Biochemist: The target is CciR from Burkholderiaceae, possibly just one domain of it: MAYLISAQFHFELHRLALVPSRRAAHLLTPRQLECLTWVARGKTSAEIGEILGCSRYTVDYHIEEAMEALNIRSRTAAAVHATVQGIIKP

The starting design is a nanobody of 125 residues: QVQLQESGGGLVQAGGSLRLSCAASGGTFSKQPAGWFRQAPGKEREFVAASLGFSGKTYYADSVRGRFTISRDNAKNTVYLEMNSLKPEDTAVYYCAAGWPPKRDPEDPDGGKFWGQGTQVTVSS

The predicted pose of the binder on its target:
Amino acid sequence: MAYLISAQFHFELHRLALVPSRRAAHLLTPRQLECLTWVARGKTSAEIGEILGCSRYTVDYHIEEAMEALNIRSRTAAAVHATVQGIIKP
Amino acid sequence: QVQLQESGGGLVQAGGSLRLSCAASGGTFSKQPAGWFRQAPGKEREFVAASLGFSGKTYYADSVRGRFTISRDNAKNTVYLEMNSLKPEDTAVYYCAAGWPPKRDPEDPDGGKFWGQGTQVTVSS
């Protein structure tokens, strides 16, 4: 049996509170989504900090909080996962 | 709830060294970001150093880079700040902080969720 969860089916499960929302985009802060989007575009944390007007530390902090929320240990893998799942649109 | 207690402050001559400790109770530092801030008389509290909980990656203010080292000992539930080549400008009350809210930048001096009471460091010339 192939895994078949469409965007519509996922929306219905979330609407009915049948699926915990821990992996959904609204569990990530706007800053976390923003940072992951730039990671997906191939930017370094220093470059992202320059774009967003914050330090590299602030960028890395938000990326790592997003990685923990997604339970993914690689920043590249986290960005790819978020893109594939439609959490971000790089 | 998590309580943080700093220790290791004191009076030291310029060029000297101190190691500050921040012990947690009621919770653990493991996998949590933790950091050090300082406040000199008449000045706002400023960022000194931080360690991210997930990766352990460390960050320093430019004024202390190369002289200060943050580290962790998870077995003792303690975060350290090793301070070398101390200068009179390093004189301040040093605060340990942990557990930033998701919407706060971690360098924000008011952003940390848990704070210690502070330990005085005085560097004489």
């Amino acid at each position: 049996m192939a895994y078949l969860i469409s965007a519509q089916f996922h929306f219905e499960l979330h609407r009915l509170a049948l699926v915990p929302s821990r992996r959904a985009a609204h569990l990530l802060t706007p800053r976390q989504l923003e940072c992951l989007t730039w990671v997906a575009r191939g930017k370094t944390s220093a470059e992202i900090g320059e774009i967003l007007g914050c330090s590299r530390y602030t960028v890395d902090y938000h990326i790592e909080e997003a990685m923990e929320a997604l339970n993914i240990r690689s920043r590249t893998a986290a960005a790819v996962h978020a893109t594939v799942q439609g959490i971000i649109k790089p | 709830q998590v309580q943080l207690q700093e220790s290791g402050g004191g009076l030291v001559q310029a060029g000297g060294s101190l190691r500050l400790s921040c012990a947690a109770s009621g919770g653990t530092f493991s996998k949590q970001p933790a950091g050090w801030f300082r406040q000199a008389p008449g000045k706002e509290r400023e960022f000194v150093a931080a360690s991210l909980g997930f990766s352990g990656k460390t960050y320093y203010a430019d004024s202390v880079r190369g002289r200060f080292t943050i580290s962790r000992d998870n077995a003792k539930n303690t975060v350290y700040l090793e301070m070398n080549s101390l200068k009179p400008e390093d004189t301040a009350v040093y605060y340990c902080a942990a557990g930033w809210p998701p919407k706060r930048d971690p360098e924000d001096p008011d952003g940390g969720k848990f704070w210690g009471q502070g330990t005085q460091v005085t560097v004489s010339s």

How does it sit on the target?

Structural biologist: It has no reliably predicted position. All structures and shifts in binding here are computed, with no measurement to confirm them. Residues are numbered sequentially along each chain, not by an antibody scheme. Each design is made from, and compared with, the best so far, which we call the baseline.

Biochemist: What do L52M and Y59E do together in the binder's CDR2?

Structural biologist: This design underperforms in silico. Neither it nor the start settles into a clear pose, so contacts cannot explain the result, and the two changes cannot be judged separately. The start remains the baseline.

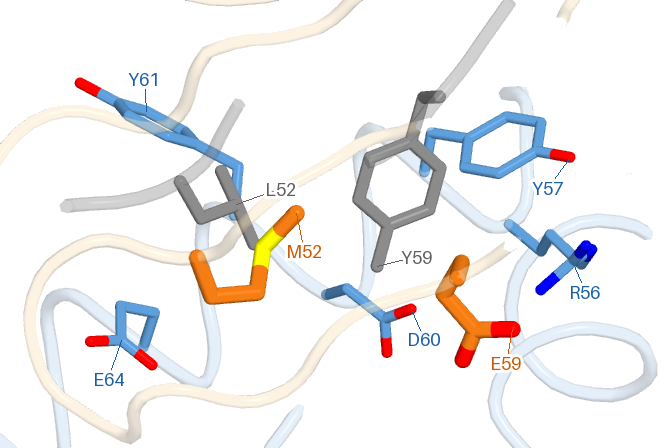
L52M and Y59E with target R56, Y57, D60, Y61 and E64; in close-ups, old side chains are gray, new ones orange and target residues blue. These views use one predicted model apiece and draw its polar contacts as dashes; the discussion ignores those that don't recur across predictions.

Biochemist: What about P33H, in CDR1?

Structural biologist: Predicted affinity is far higher, and this becomes the baseline. The binder now takes a defined position, with H33 hydrogen-bonding to target Y57 and lying against both Y57 and Y61. Histidine offers an aromatic ring and polar nitrogens that proline lacks, which plausibly suits these tyrosines.

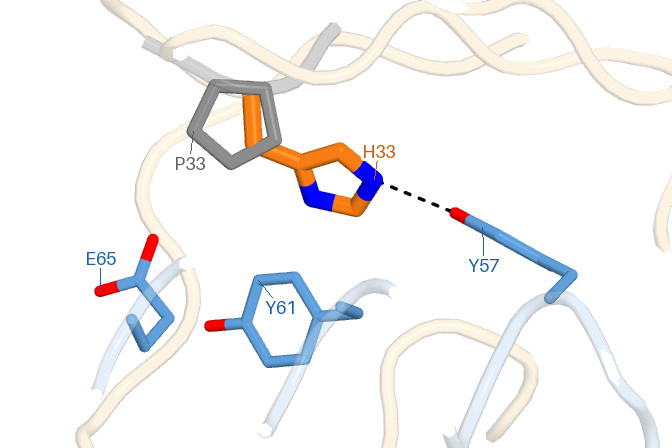
P33H with target Y57, Y61 and E65.

Biochemist: And P106M, in CDR3?

Structural biologist: It is predicted to bind far worse. Binder P106 rests against target Y57, T58 and Y61, whereas with methionine the whole pose becomes uncertain. Proline's rigid ring probably both fits the tyrosines and holds the loop in shape, so it stays.

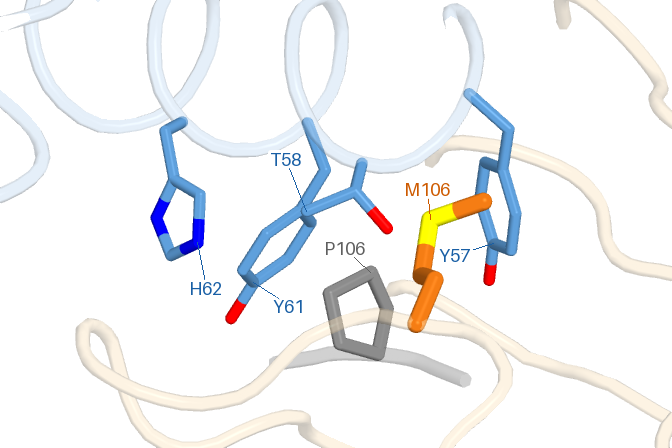
P106M laid onto the baseline's pose, with target Y57, T58, Y61 and H62.

Biochemist: How does P109F fare in the same loop?

Structural biologist: It underperforms badly in silico and is dropped. Binder P109 has no persistent contact with the target, yet phenylalanine leaves the binder without a dependable placement. The cost may be indirect, through the conformation of CDR3.

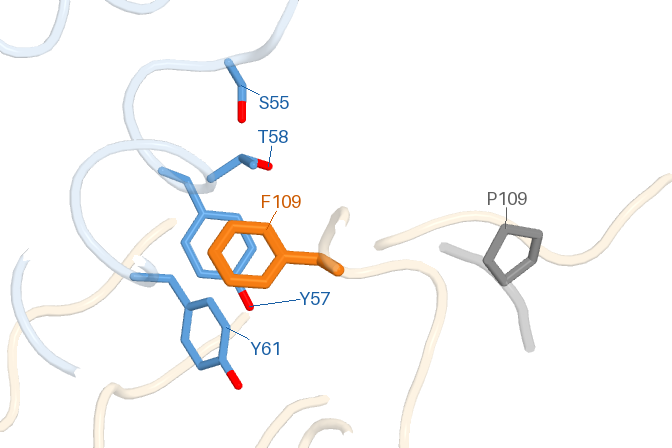
P109F laid onto the baseline's pose, with target S55, Y57, T58 and Y61.

Biochemist: What happens with K103G, also in CDR3?

Structural biologist: Predicted affinity is essentially unchanged, and the baseline keeps lysine. That side chain only grazes target T29, while glycine grazes T29 and E65. Binder F54 loses contact with target E68, and binder D105 its hydrogen bond to target H62, at no evident net cost.

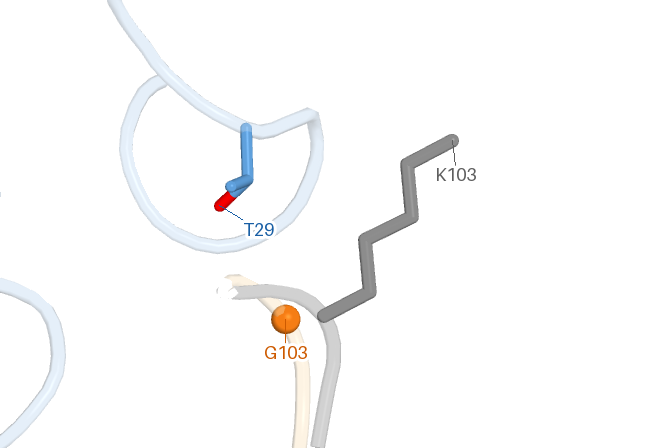
K103G with target T29.

Biochemist: What does L52F do in CDR2?

Structural biologist: It is far inferior by the score, so leucine stays. Both side chains touch target Y57, D60, Y61 and E64. Binder F54 even gains a backbone hydrogen bond to target E64 and contacts with N71 and I72, while binder D105 loses its bond to target H62. These contacts don't explain so large a drop, though the rigid ring may be too bulky here.

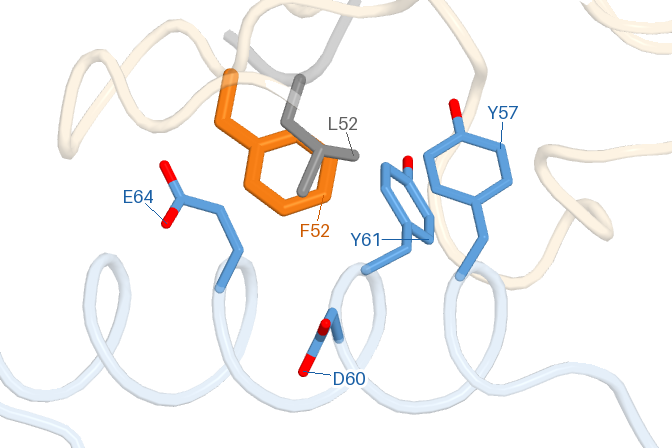
L52F with target Y57, D60, Y61 and E64.

Biochemist: What about Y59L in CDR2 with P101N in CDR3?

Structural biologist: The pair outperforms the baseline in silico, and both are carried forward. Binder Y59 lies against target Y57 and D60, hydrogen-bonding to D60; leucine gives up that bond but also reaches Y61. Binder P101 brushes target Y61, while asparagine makes no lasting contact.

The binder also shifts. Its H33 and A50 leave target Y57, H33 meets target E64, and its F54 gains a backbone hydrogen bond to E64 and contact with N71. The new seating may account for the gain, but neither change can be credited alone.

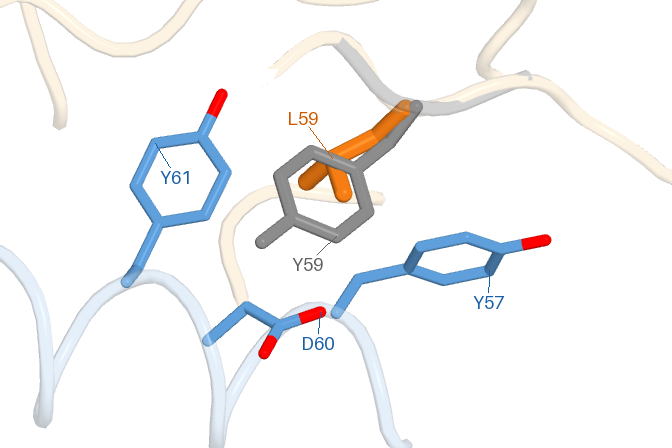
Y59L, with the old binder laid onto the new pose, beside target Y57, D60 and Y61.

Biochemist: And K57A with L59I, both in CDR2?

Structural biologist: Predicted affinity is much lower, and neither is kept. Alanine removes binder K57's salt bridge to target D60, although it also ends a close approach to the like-charged target R75. Isoleucine retains target Y57 and D60 but misses Y61. Binder W100 also parts from target E65, and binder D105 loses its hydrogen bond to target T58. The salt bridge is a plausible cause, but the changes are confounded.

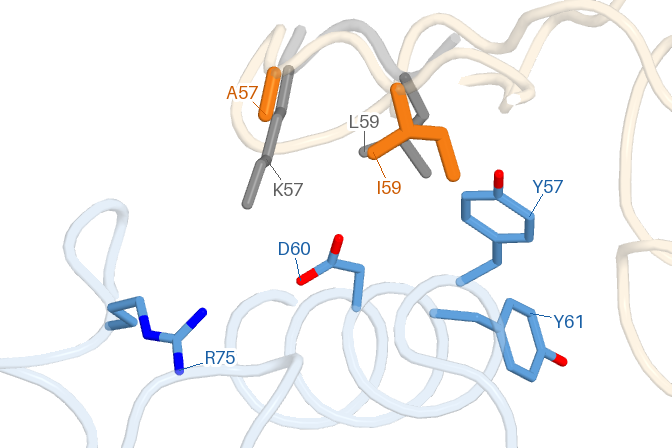
K57A and L59I with target Y57, D60, Y61 and R75.

Biochemist: What comes of F54R in that loop?

Structural biologist: The design is predicted to bind much worse, so F54 stays. Phenylalanine nestles among target E64, M67, E68, N71, I72 and R73, with its backbone hydrogen-bonded to E64 and R73. With arginine, no clear pose emerges. Despite the glutamates, this patch seems to prefer a nonpolar ring to a flexible positive side chain.

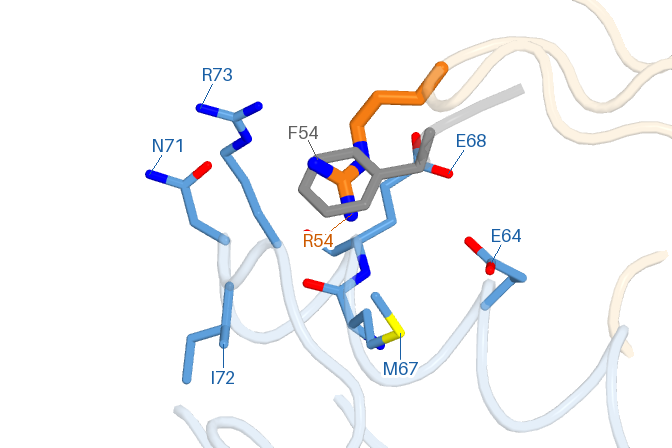
F54R with target E64, M67, E68, N71, I72 and R73.

Biochemist: How about S55D in CDR2 with P106K in CDR3?

Structural biologist: By the score, that design is far inferior, and the baseline stands. Binder S55 hydrogen-bonds to target E64 through both backbone and side chain, and binder P106 sits on target Y57, T58 and Y61. After the changes, the binder cannot be placed reliably. Aspartate could repel E64 and lysine could spoil the proline's fit; either or both may be responsible.

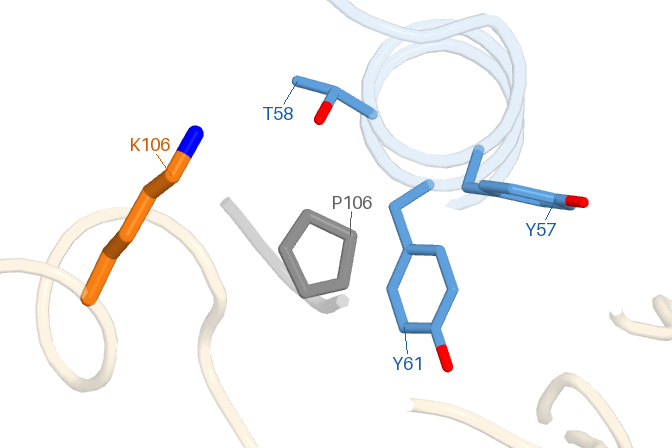
P106K laid onto the baseline's pose, with target Y57, T58 and Y61.

Biochemist: And the binder change S55L on its own?

Structural biologist: It underperforms by a wide margin in silico. Leucine keeps the backbone hydrogen bond to target E64 and touches R73, but cannot make serine's side-chain bond. Target E64 also loses its contact with binder H33 and its bond to the backbone of binder F54. New contacts elsewhere, such as binder H33 with target E65, do not compensate. Serine stays, its small hydroxyl probably helping to organize the binder around E64.

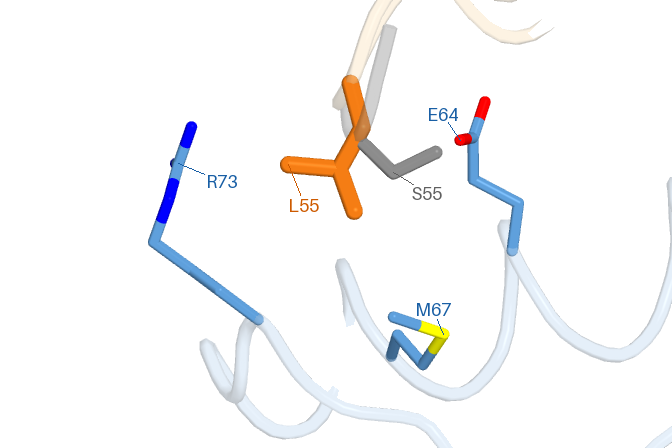
S55L with target E64, M67 and R73.

Biochemist: What does G53S do, nearby in CDR2?

Structural biologist: It is predicted to bind better and joins the baseline. Glycine just skims target E64, and serine skims E64 and E68, so the contacts explain little. Serine might steady the loop, since its backbone is less flexible than glycine's.

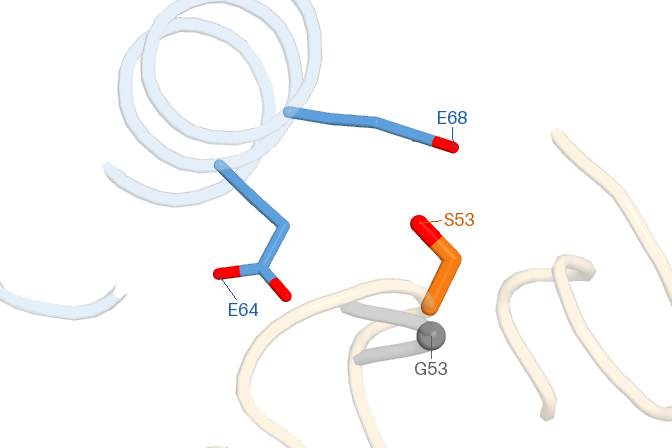
G53S with target E64 and E68.

Biochemist: How does P109F behave on this baseline?

Structural biologist: Predicted affinity is far lower, so proline is retained. Neither residue engages the target consistently, but binder A50 loses contact with target Y61, and binder L52 with target D60 and Y61. This suggests that a change in CDR3 can disturb how CDR2 sits.

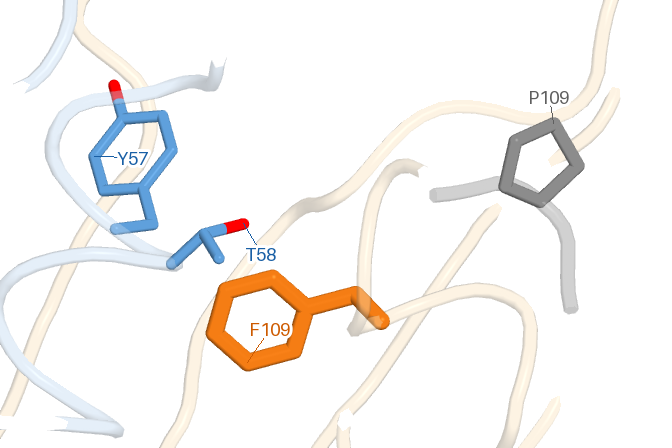
P109F, with the old binder laid onto the new pose, beside target Y57 and T58.

Biochemist: What about S53D in CDR2?

Structural biologist: It is markedly inferior by the score and is set aside. Serine's light touch on target E64 and E68 gives way to an uncertain pose. Repulsion between aspartate and those glutamates is a likely reason, since uncharged glycine and serine are both accommodated.

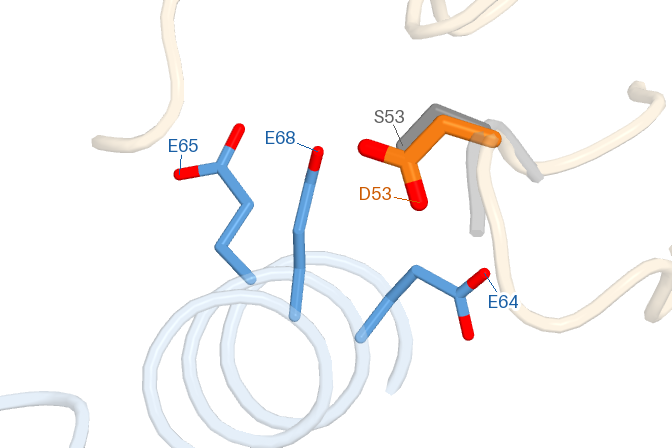
S53D laid onto the baseline's pose, with target E64, E65 and E68.

Biochemist: And L52Q in the same loop?

Structural biologist: This one is predicted to bind far worse, leaving leucine in place. Glutamine still touches target Y61 and E64, but trades packing against D60 for a hydrogen bond to its backbone. That bond may not repay the cost of burying a polar amide. Taken with L52F, the result suggests that both leucine's shape and its nonpolar character matter.

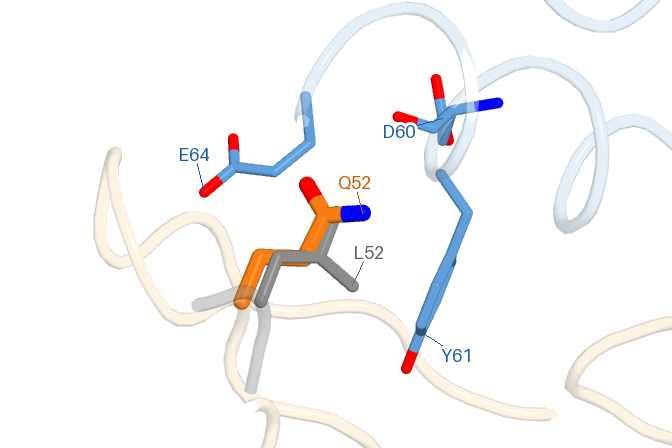
L52Q with target D60, Y61 and E64.

Biochemist: What happens when G99R accompanies P109F in CDR3?

Structural biologist: The combination underperforms heavily in silico and is not adopted. Neither position holds a stable target contact before or after, yet binder A50, L52 and W100 lose their packing against target Y61, D60 and H62, respectively. The loop may be reshaped, but P109F is already damaging alone, so arginine's share is unknown.

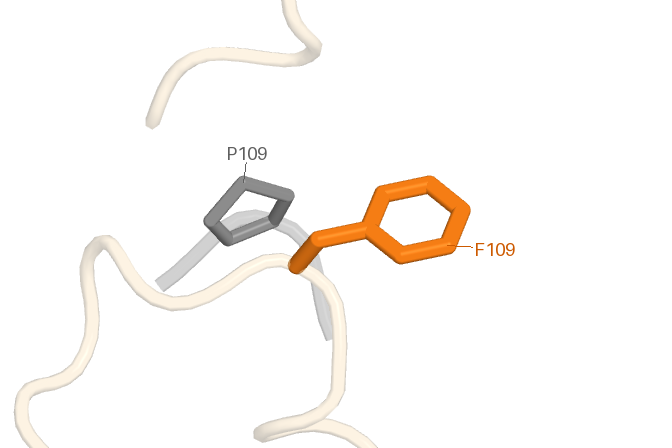
P109F, with the old binder laid onto the new pose and no target residue close enough to draw.

Biochemist: Which design is best overall?

Structural biologist: The one carrying P33H, G53S, Y59L and P101N, which has a confidently modelled interface and is predicted to bind far better than the start: QVQLQESGGGLVQAGGSLRLSCAASGGTFSKQHAGWFRQAPGKEREFVAASLSFSGKTLYADSVRGRFTISRDNAKNTVYLEMNSLKPEDTAVYYCAAGWNPKRDPEDPDGGKFWGQGTQVTVSS

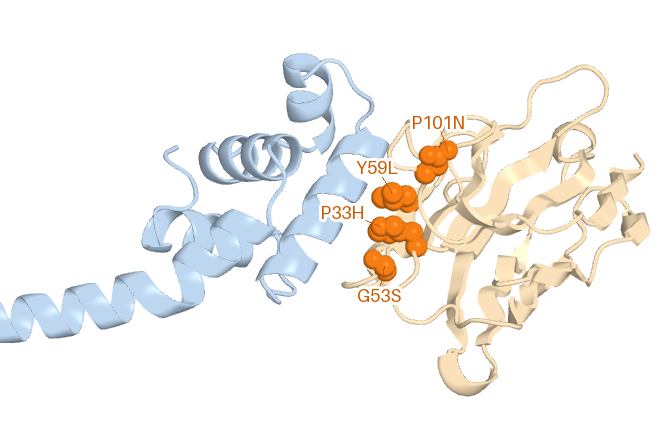
The final complex, with the target pale blue, the binder pale orange and side chains that differ from the start as orange spheres.

Biochemist: So what does this target want from a binder?

Structural biologist: The predictions favor rings and nonpolar side chains over the helix bearing target Y57 and Y61: histidine at binder position 33, leucines at 52 and 59, and proline at 106, though L59's gain comes only as part of a pair. Binder F47 and W100 also cover this surface but are never varied. Farther along, binder position 54 suits phenylalanine, set against target M67 and I72.

For the target's acidic residues, they favor precisely placed partners: binder K57 for target D60, binder S55 for target E64, and binder H33, which now hydrogen-bonds to target E65. A small, neutral serine suits binder position 53.

In the binder, they disfavor aspartate facing those glutamates, arginine at 54, a bulky nonpolar group at 55, and an aromatic or polar replacement at 52. They also favor keeping the prolines at 106 and 109, even though P109 lies off the contact surface.